Engineer: The target is an HTH iclR-type domain-containing protein from Archaea, possibly one domain of a longer chain. The site is awkward: acidic side chains stand beside greasy patches on the helices, with lysines and arginines close by. A binder must bury nonpolar surface without stranding charge. What are we working from?

Target: MQKKWGTFCEIFGATPRNRALEFFLEMRGLDYTIGDIAKETGMNRATTYNTMEELIREEFIKPTRKVSGGQLYTLNLEKKEVKKLVEVFNKVLNKIVKNYK

Starting binder, a nanobody: EVQLVESGGGLVQAGGFLRLSCELRGSVSGFRFTAWFRQAPGKEREFVAGMFLNGFAVEFVKGRFTISRDNAKSTVYLQMSSLKPEDTAIYFCARAPYASLGLGEENFEYWGRGTQVTVSS

Analyst: I number each chain sequentially as shown, not by an antibody scheme. Structures and outcomes alike are computed: a structure prediction model's score for the interface settles each comparison, and no assay has been done. At the start, the model finds no placement of the nanobody that can be trusted.

Engineer: Take V to M at position 58, in CDR2. What does V58 touch, and does the longer side chain matter?

Analyst: Without a trustworthy placement, no contact can be assigned to V58. Predicted binding is unchanged, so the edit is not carried forward. M58 has no reliable placement either, and the model offers no contact to explain the tie.

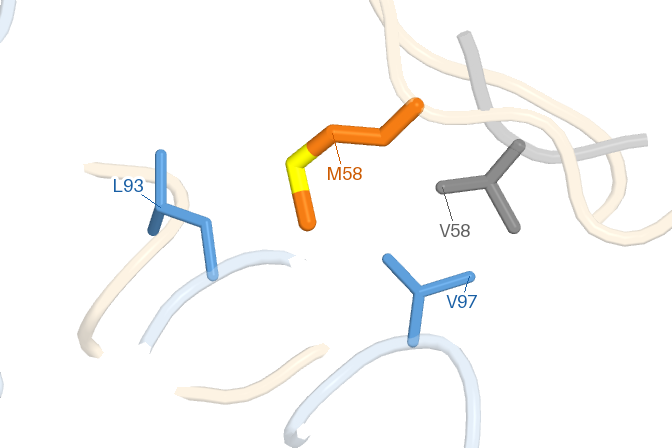
The V58M edit, with the old side chain in gray, the new one in orange and target residues L93 and V97 in blue. Each close-up shows one of several predicted models, with close polar atoms joined by dashes; some don't hold up in repeat predictions, and the text doesn't count them.

Engineer: Next, S to K at position 29, in CDR1. That swaps a small polar residue for a long, positive one.

Analyst: S29 has no dependable contacts to compare. The mutant is a better predicted binder and becomes the best design so far. The model now settles on a pose, in which the K29 side chain hydrogen-bonds to the backbone of target D31. It also lies near target R65, a like charge that should count against it. Probably the lysine's reach and polarity outweigh that cost.

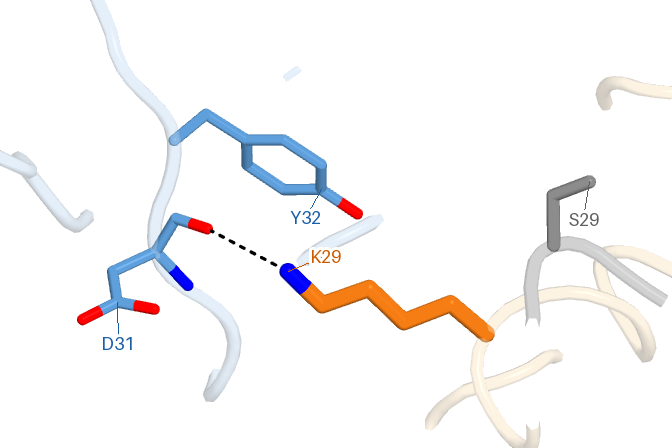
The S29K edit beside target residues D31 and Y32, with the old binder laid onto the new pose.

Engineer: With K29 kept, what about G to P at position 104, in CDR3?

Analyst: G104 only grazes target Y100. Predicted binding is reduced, and G104 stays. The mutant has no reliable pose, so there are no new contacts to read. Proline is stiffer than glycine, and the loop may need that freedom.

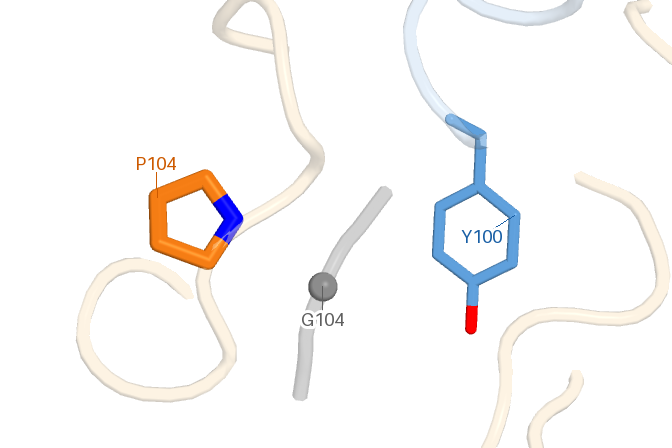
The G104P edit in CDR3, near target residue Y100.

Engineer: Now S to R at position 100, in the middle of CDR3. Several acids are nearby.

Analyst: S100 contributes through its backbone, which hydrogen-bonds to target T7. The arginine mutant is predicted to bind more weakly, so serine remains. The pose is lost again. A plausible reason is size: a long, charged side chain replaces a very small one at a close contact.

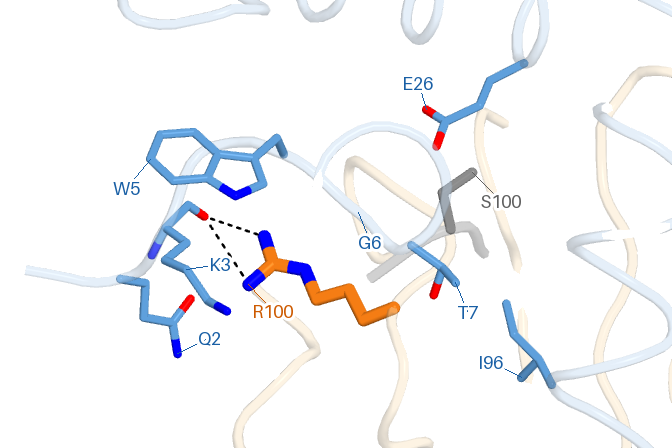
The S100R edit among target residues Q2, K3, W5, G6, T7, E26 and I96.

Engineer: And Y to H at position 98, two residues earlier in CDR3? The ring gets smaller and more polar.

Analyst: Y98 lies against target E26. The edit is expected to hurt, and the best design so far keeps its tyrosine. H98 leaves no dependable pose. Histidine offers less aromatic surface, which may be what is missed.

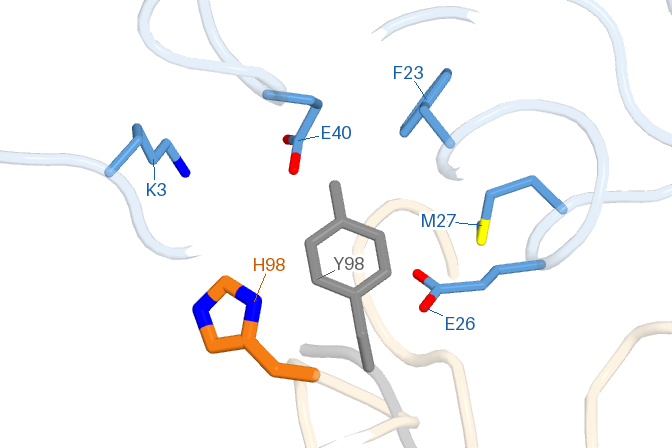
The Y98H edit near target residues K3, F23, E26, M27 and E40.

Engineer: Here three edits come together: G to I at position 30 in CDR1, and S to I at 100 and L to M at 101 in CDR3.

Analyst: Beforehand, G30 has no steady contact, S100 has its backbone bond to T7, and L101 just brushes target K3, W5 and G6. The triple mutant is predicted to bind more tightly, and all three edits are carried forward.

The pose shifts. I30 now rests on target Y32 and E40. The backbone of I100 bonds to the backbone of T7 and to E26, while M101 covers G6 and E10 and its backbone bonds to T7. Binder R32 gains a salt bridge with E26, but K29 loses its bond to D31 and Y98 leaves E26. More nonpolar surface may help, though the credit cannot be divided among the three.

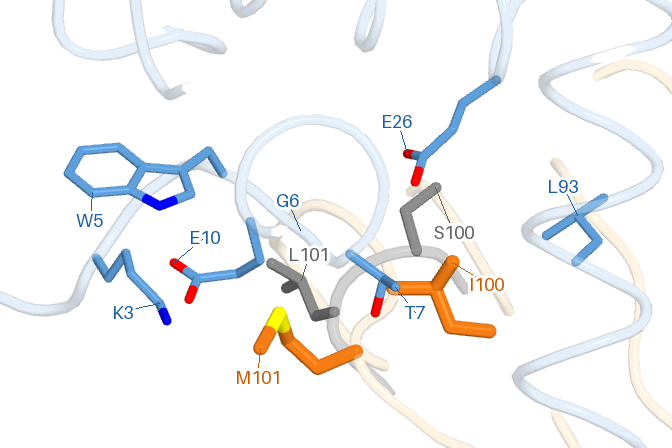
The S100I and L101M edits beside target residues K3, W5, G6, T7, E10, E26 and L93.

Engineer: So position 100 is now isoleucine. What if I goes to E there?

Analyst: I100's backbone holds T7 and E26. Predicted binding falls sharply, and isoleucine stays. The model no longer gives a trustworthy pose. Glutamate puts a negative charge close to the target's own E26, a likely source of repulsion.

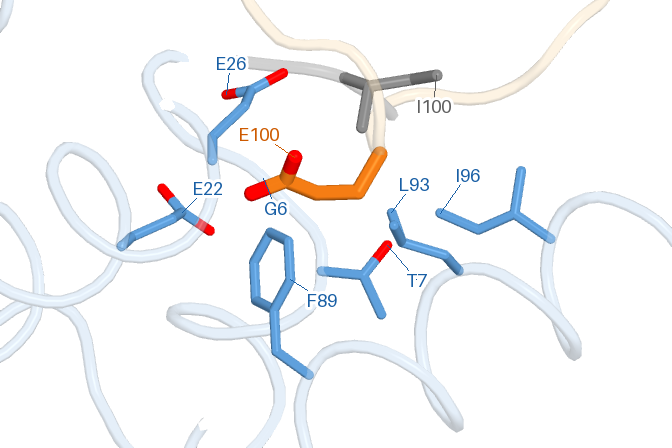
The I100E edit near target residues G6, T7, E22, E26, F89, L93 and I96.

Engineer: Back to position 98, with Y to E. In this pose, could an acid pair with a lysine?

Analyst: Y98 now lies against target Q2 and K4, so the idea is reasonable. Yet the mutant is a poorer predicted binder, and tyrosine is retained. E98 keeps Q2 but not K4, and R32 loses its contact with M27. The broad aromatic surface seems to be worth more here than an opposite charge.

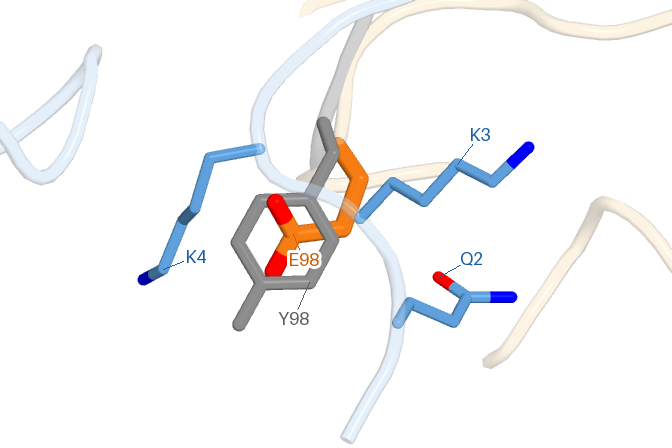
The Y98E edit beside target residues Q2, K3 and K4.

Engineer: Try G to P at position 102, also in CDR3.

Analyst: G102 makes only a slight contact with target I96. Even so, the edit is expected to hurt badly, and glycine stays. No reliable pose survives. Proline restricts the backbone, which this loop may not tolerate.

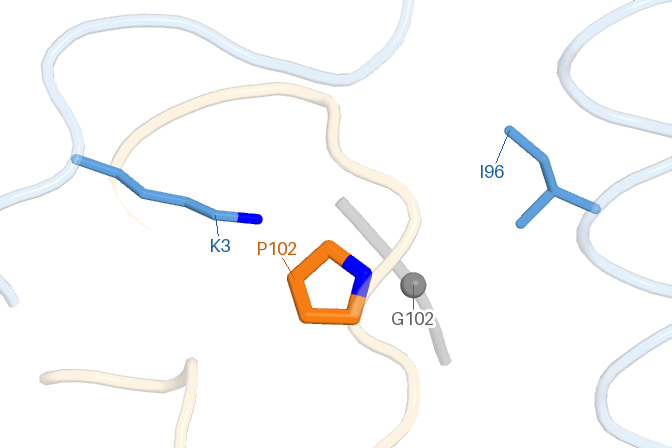
The G102P edit near target residues K3 and I96.

Engineer: Glutamine is uncharged. Does I to Q at position 100 behave differently from glutamate?

Analyst: The starting contacts are the same, with I100's backbone bonded to T7 and E26. Predicted binding is reduced, though less severely than with glutamate, and isoleucine is kept. Q100 merely skims T7 and I96, and the backbone bonds are gone. Polarity alone appears unwelcome at this spot.

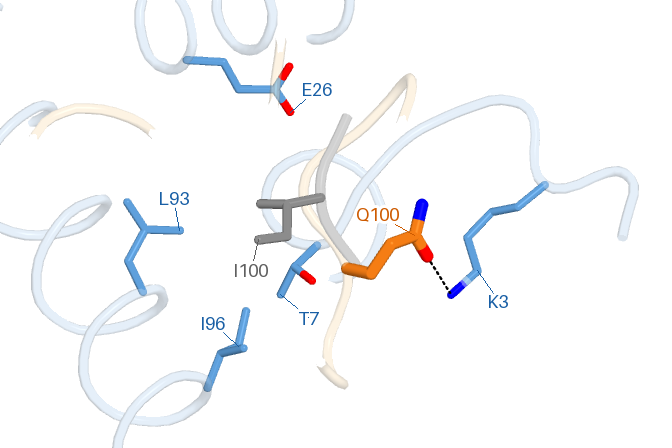
The I100Q edit near target residues K3, T7, E26, L93 and I96.

Engineer: In CDR2, consider F to Y at position 52, which adds a hydroxyl to the ring.

Analyst: F52 sits against target E26 and L93. Predicted binding holds level, so phenylalanine stays in the best design so far. Y52 keeps both contacts and adds F89, while R32 loses M27. The extra hydroxyl seems to bring no net advantage.

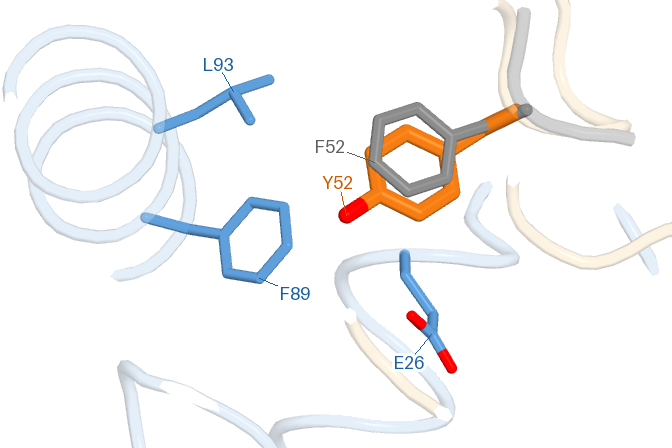
The F52Y edit beside target residues E26, F89 and L93.

Engineer: What about A to K at position 99, in CDR3? There is an acid within reach.

Analyst: A99 fits against target W5 and E22. The lysine mutant is predicted to bind much more weakly, and alanine remains. Its pose cannot be trusted. Despite the opposite charge on E22, a long side chain is probably too bulky where alanine fits closely.

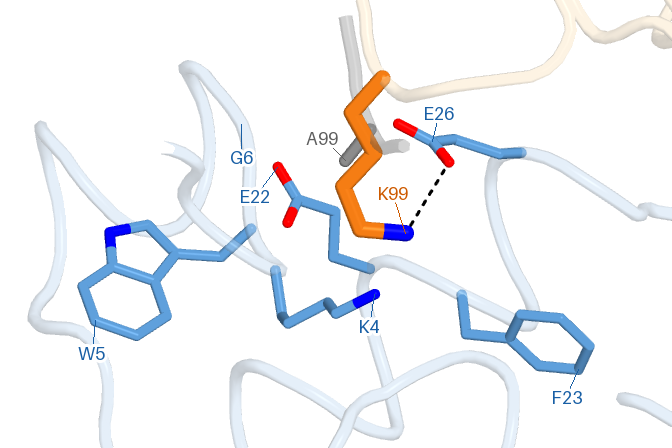
The A99K edit among target residues K4, W5, G6, E22, F23 and E26.

Engineer: Next is L to T at position 53, in CDR2: smaller and more polar.

Analyst: L53 covers target M27 and L30. The edit is expected to help, and T53 goes forward. That is surprising, because T53 keeps only M27, R32 and F52 lose contacts with M27 and E26, and N54 loses its bond to the backbone of E26. The listed contacts do not explain the gain.

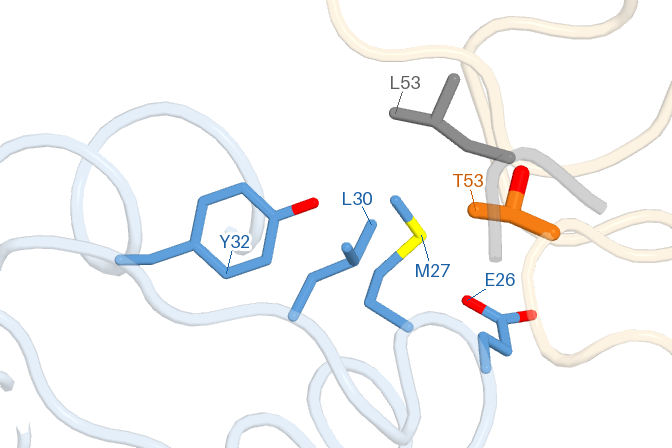
The L53T edit near target residues E26, M27, L30 and Y32.

Engineer: With T53 in place, return to position 52 and change F to L.

Analyst: F52 now touches only L93. The mutant is a better predicted binder, and L52 is kept. Leucine reaches E26, F89 and L93. Elsewhere, R32 regains M27, and I100 regains its backbone bond with T7. A compact aliphatic side chain may fit this patch better than an aromatic ring.

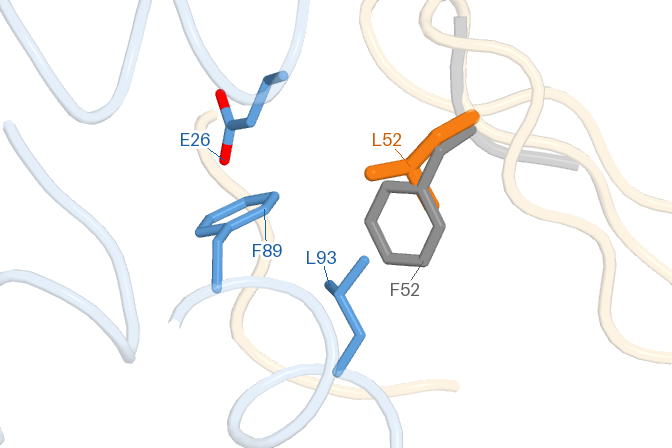
The F52L edit beside target residues E26, F89 and L93.

Engineer: Four edits arrive together here: I to Y at position 30 in CDR1, A to T at 57 and V to M at 58 in CDR2, and E to P at 105 in CDR3.

Analyst: I30 rests on target M27, Y32 and E40, and V58 on V97. A57 and E105 have no steady contact. Predicted binding is improved, and the whole set is carried forward.

Y30 and M58 keep the same neighbors as the residues they replace, while T57 and P105 still touch nothing steadily. K29 gains a salt bridge with D36, and N54 again bonds to E26's backbone; L52 gives up F89. The new charge pairing may contribute, but no single edit can be credited.

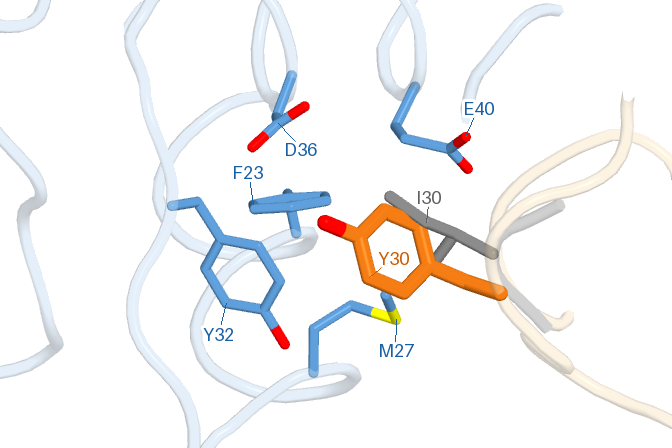
The I30Y edit among target residues F23, M27, Y32, D36 and E40.

Engineer: Does position 101 need methionine, or will M to L do?

Analyst: M101 lies on G6 and E10, and its backbone bonds to T7. Predicted binding is essentially the same, so methionine stays. L101 loses E10 but keeps G6 and the backbone bond. The two side chains are similarly nonpolar, which fits the tie.

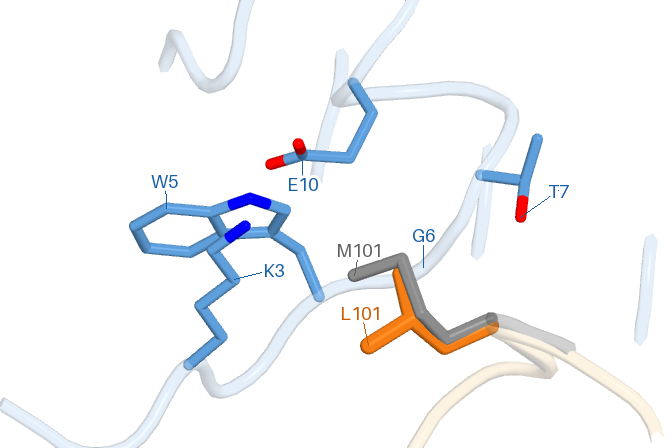
The M101L edit near target residues K3, W5, G6, T7 and E10.

Engineer: And R to A at position 95, at the start of CDR3?

Analyst: R95 has only a faint contact with target E40. Still, predicted binding drops by a large margin, and arginine stays. A95 has no steady contact, K29 loses its salt bridge with D36, and Y30 loses M27 and Y32. Removing a positive charge near an acidic side chain may be part of the cause, although so light a contact does not fully account for the loss.

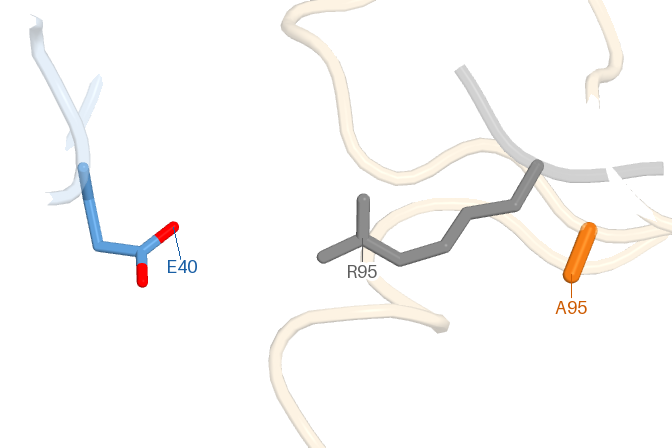
The R95A edit beside target residue E40.

Engineer: Which sequence does that leave in front?

Analyst: The one carrying the four-edit set, with M101 and R95 intact. It is a far better predicted binder than the start, and its modelled interface is confident.

Final binder: EVQLVESGGGLVQAGGFLRLSCELRGSVKYFRFTAWFRQAPGKEREFVAGMLTNGFTMEFVKGRFTISRDNAKSTVYLQMSSLKPEDTAIYFCARAPYAIMGLGPENFEYWGRGTQVTVSS

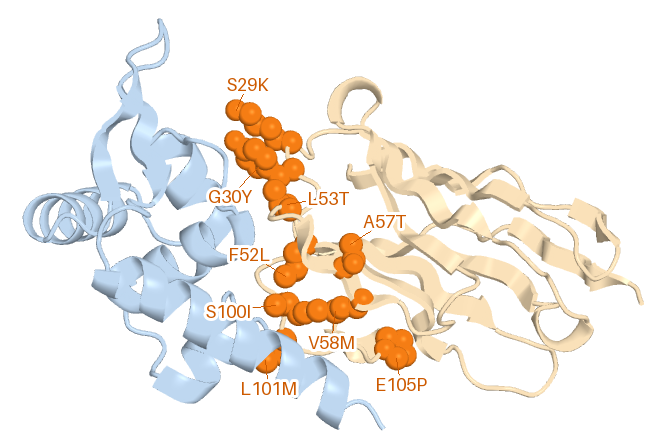
The whole final complex, with the target in pale blue, the binder in pale orange and the side chains that differ from the start shown as orange spheres.

Engineer: What does this target want from a binder?

Analyst: The predictions favor positive charge in CDR1 facing the target's acids. K29 pairs with D36 and R32 with E26 and E40, though R32 itself is never varied. An aromatic residue at 30 sits well over M27 and Y32, but its benefit is not isolated.

In CDR2, they favor leucine over phenylalanine at 52 and threonine over leucine at 53, the latter without a clear reason. Methionine at 58 is acceptable against V97, but it gains nothing when tried alone in the starting design.

CDR3 is the least forgiving. Keep tyrosine at 98, since histidine and glutamate both fare worse, and something small at 99. Position 100 favors isoleucine: glutamine and glutamate weaken the prediction, as arginine does when it replaces the original serine. At 101, methionine and leucine serve equally. Retain R95, and avoid proline at 102 and 104. In short, match the acids with positive charge at the rim of CDR1, but keep charge out of the nonpolar center of CDR3.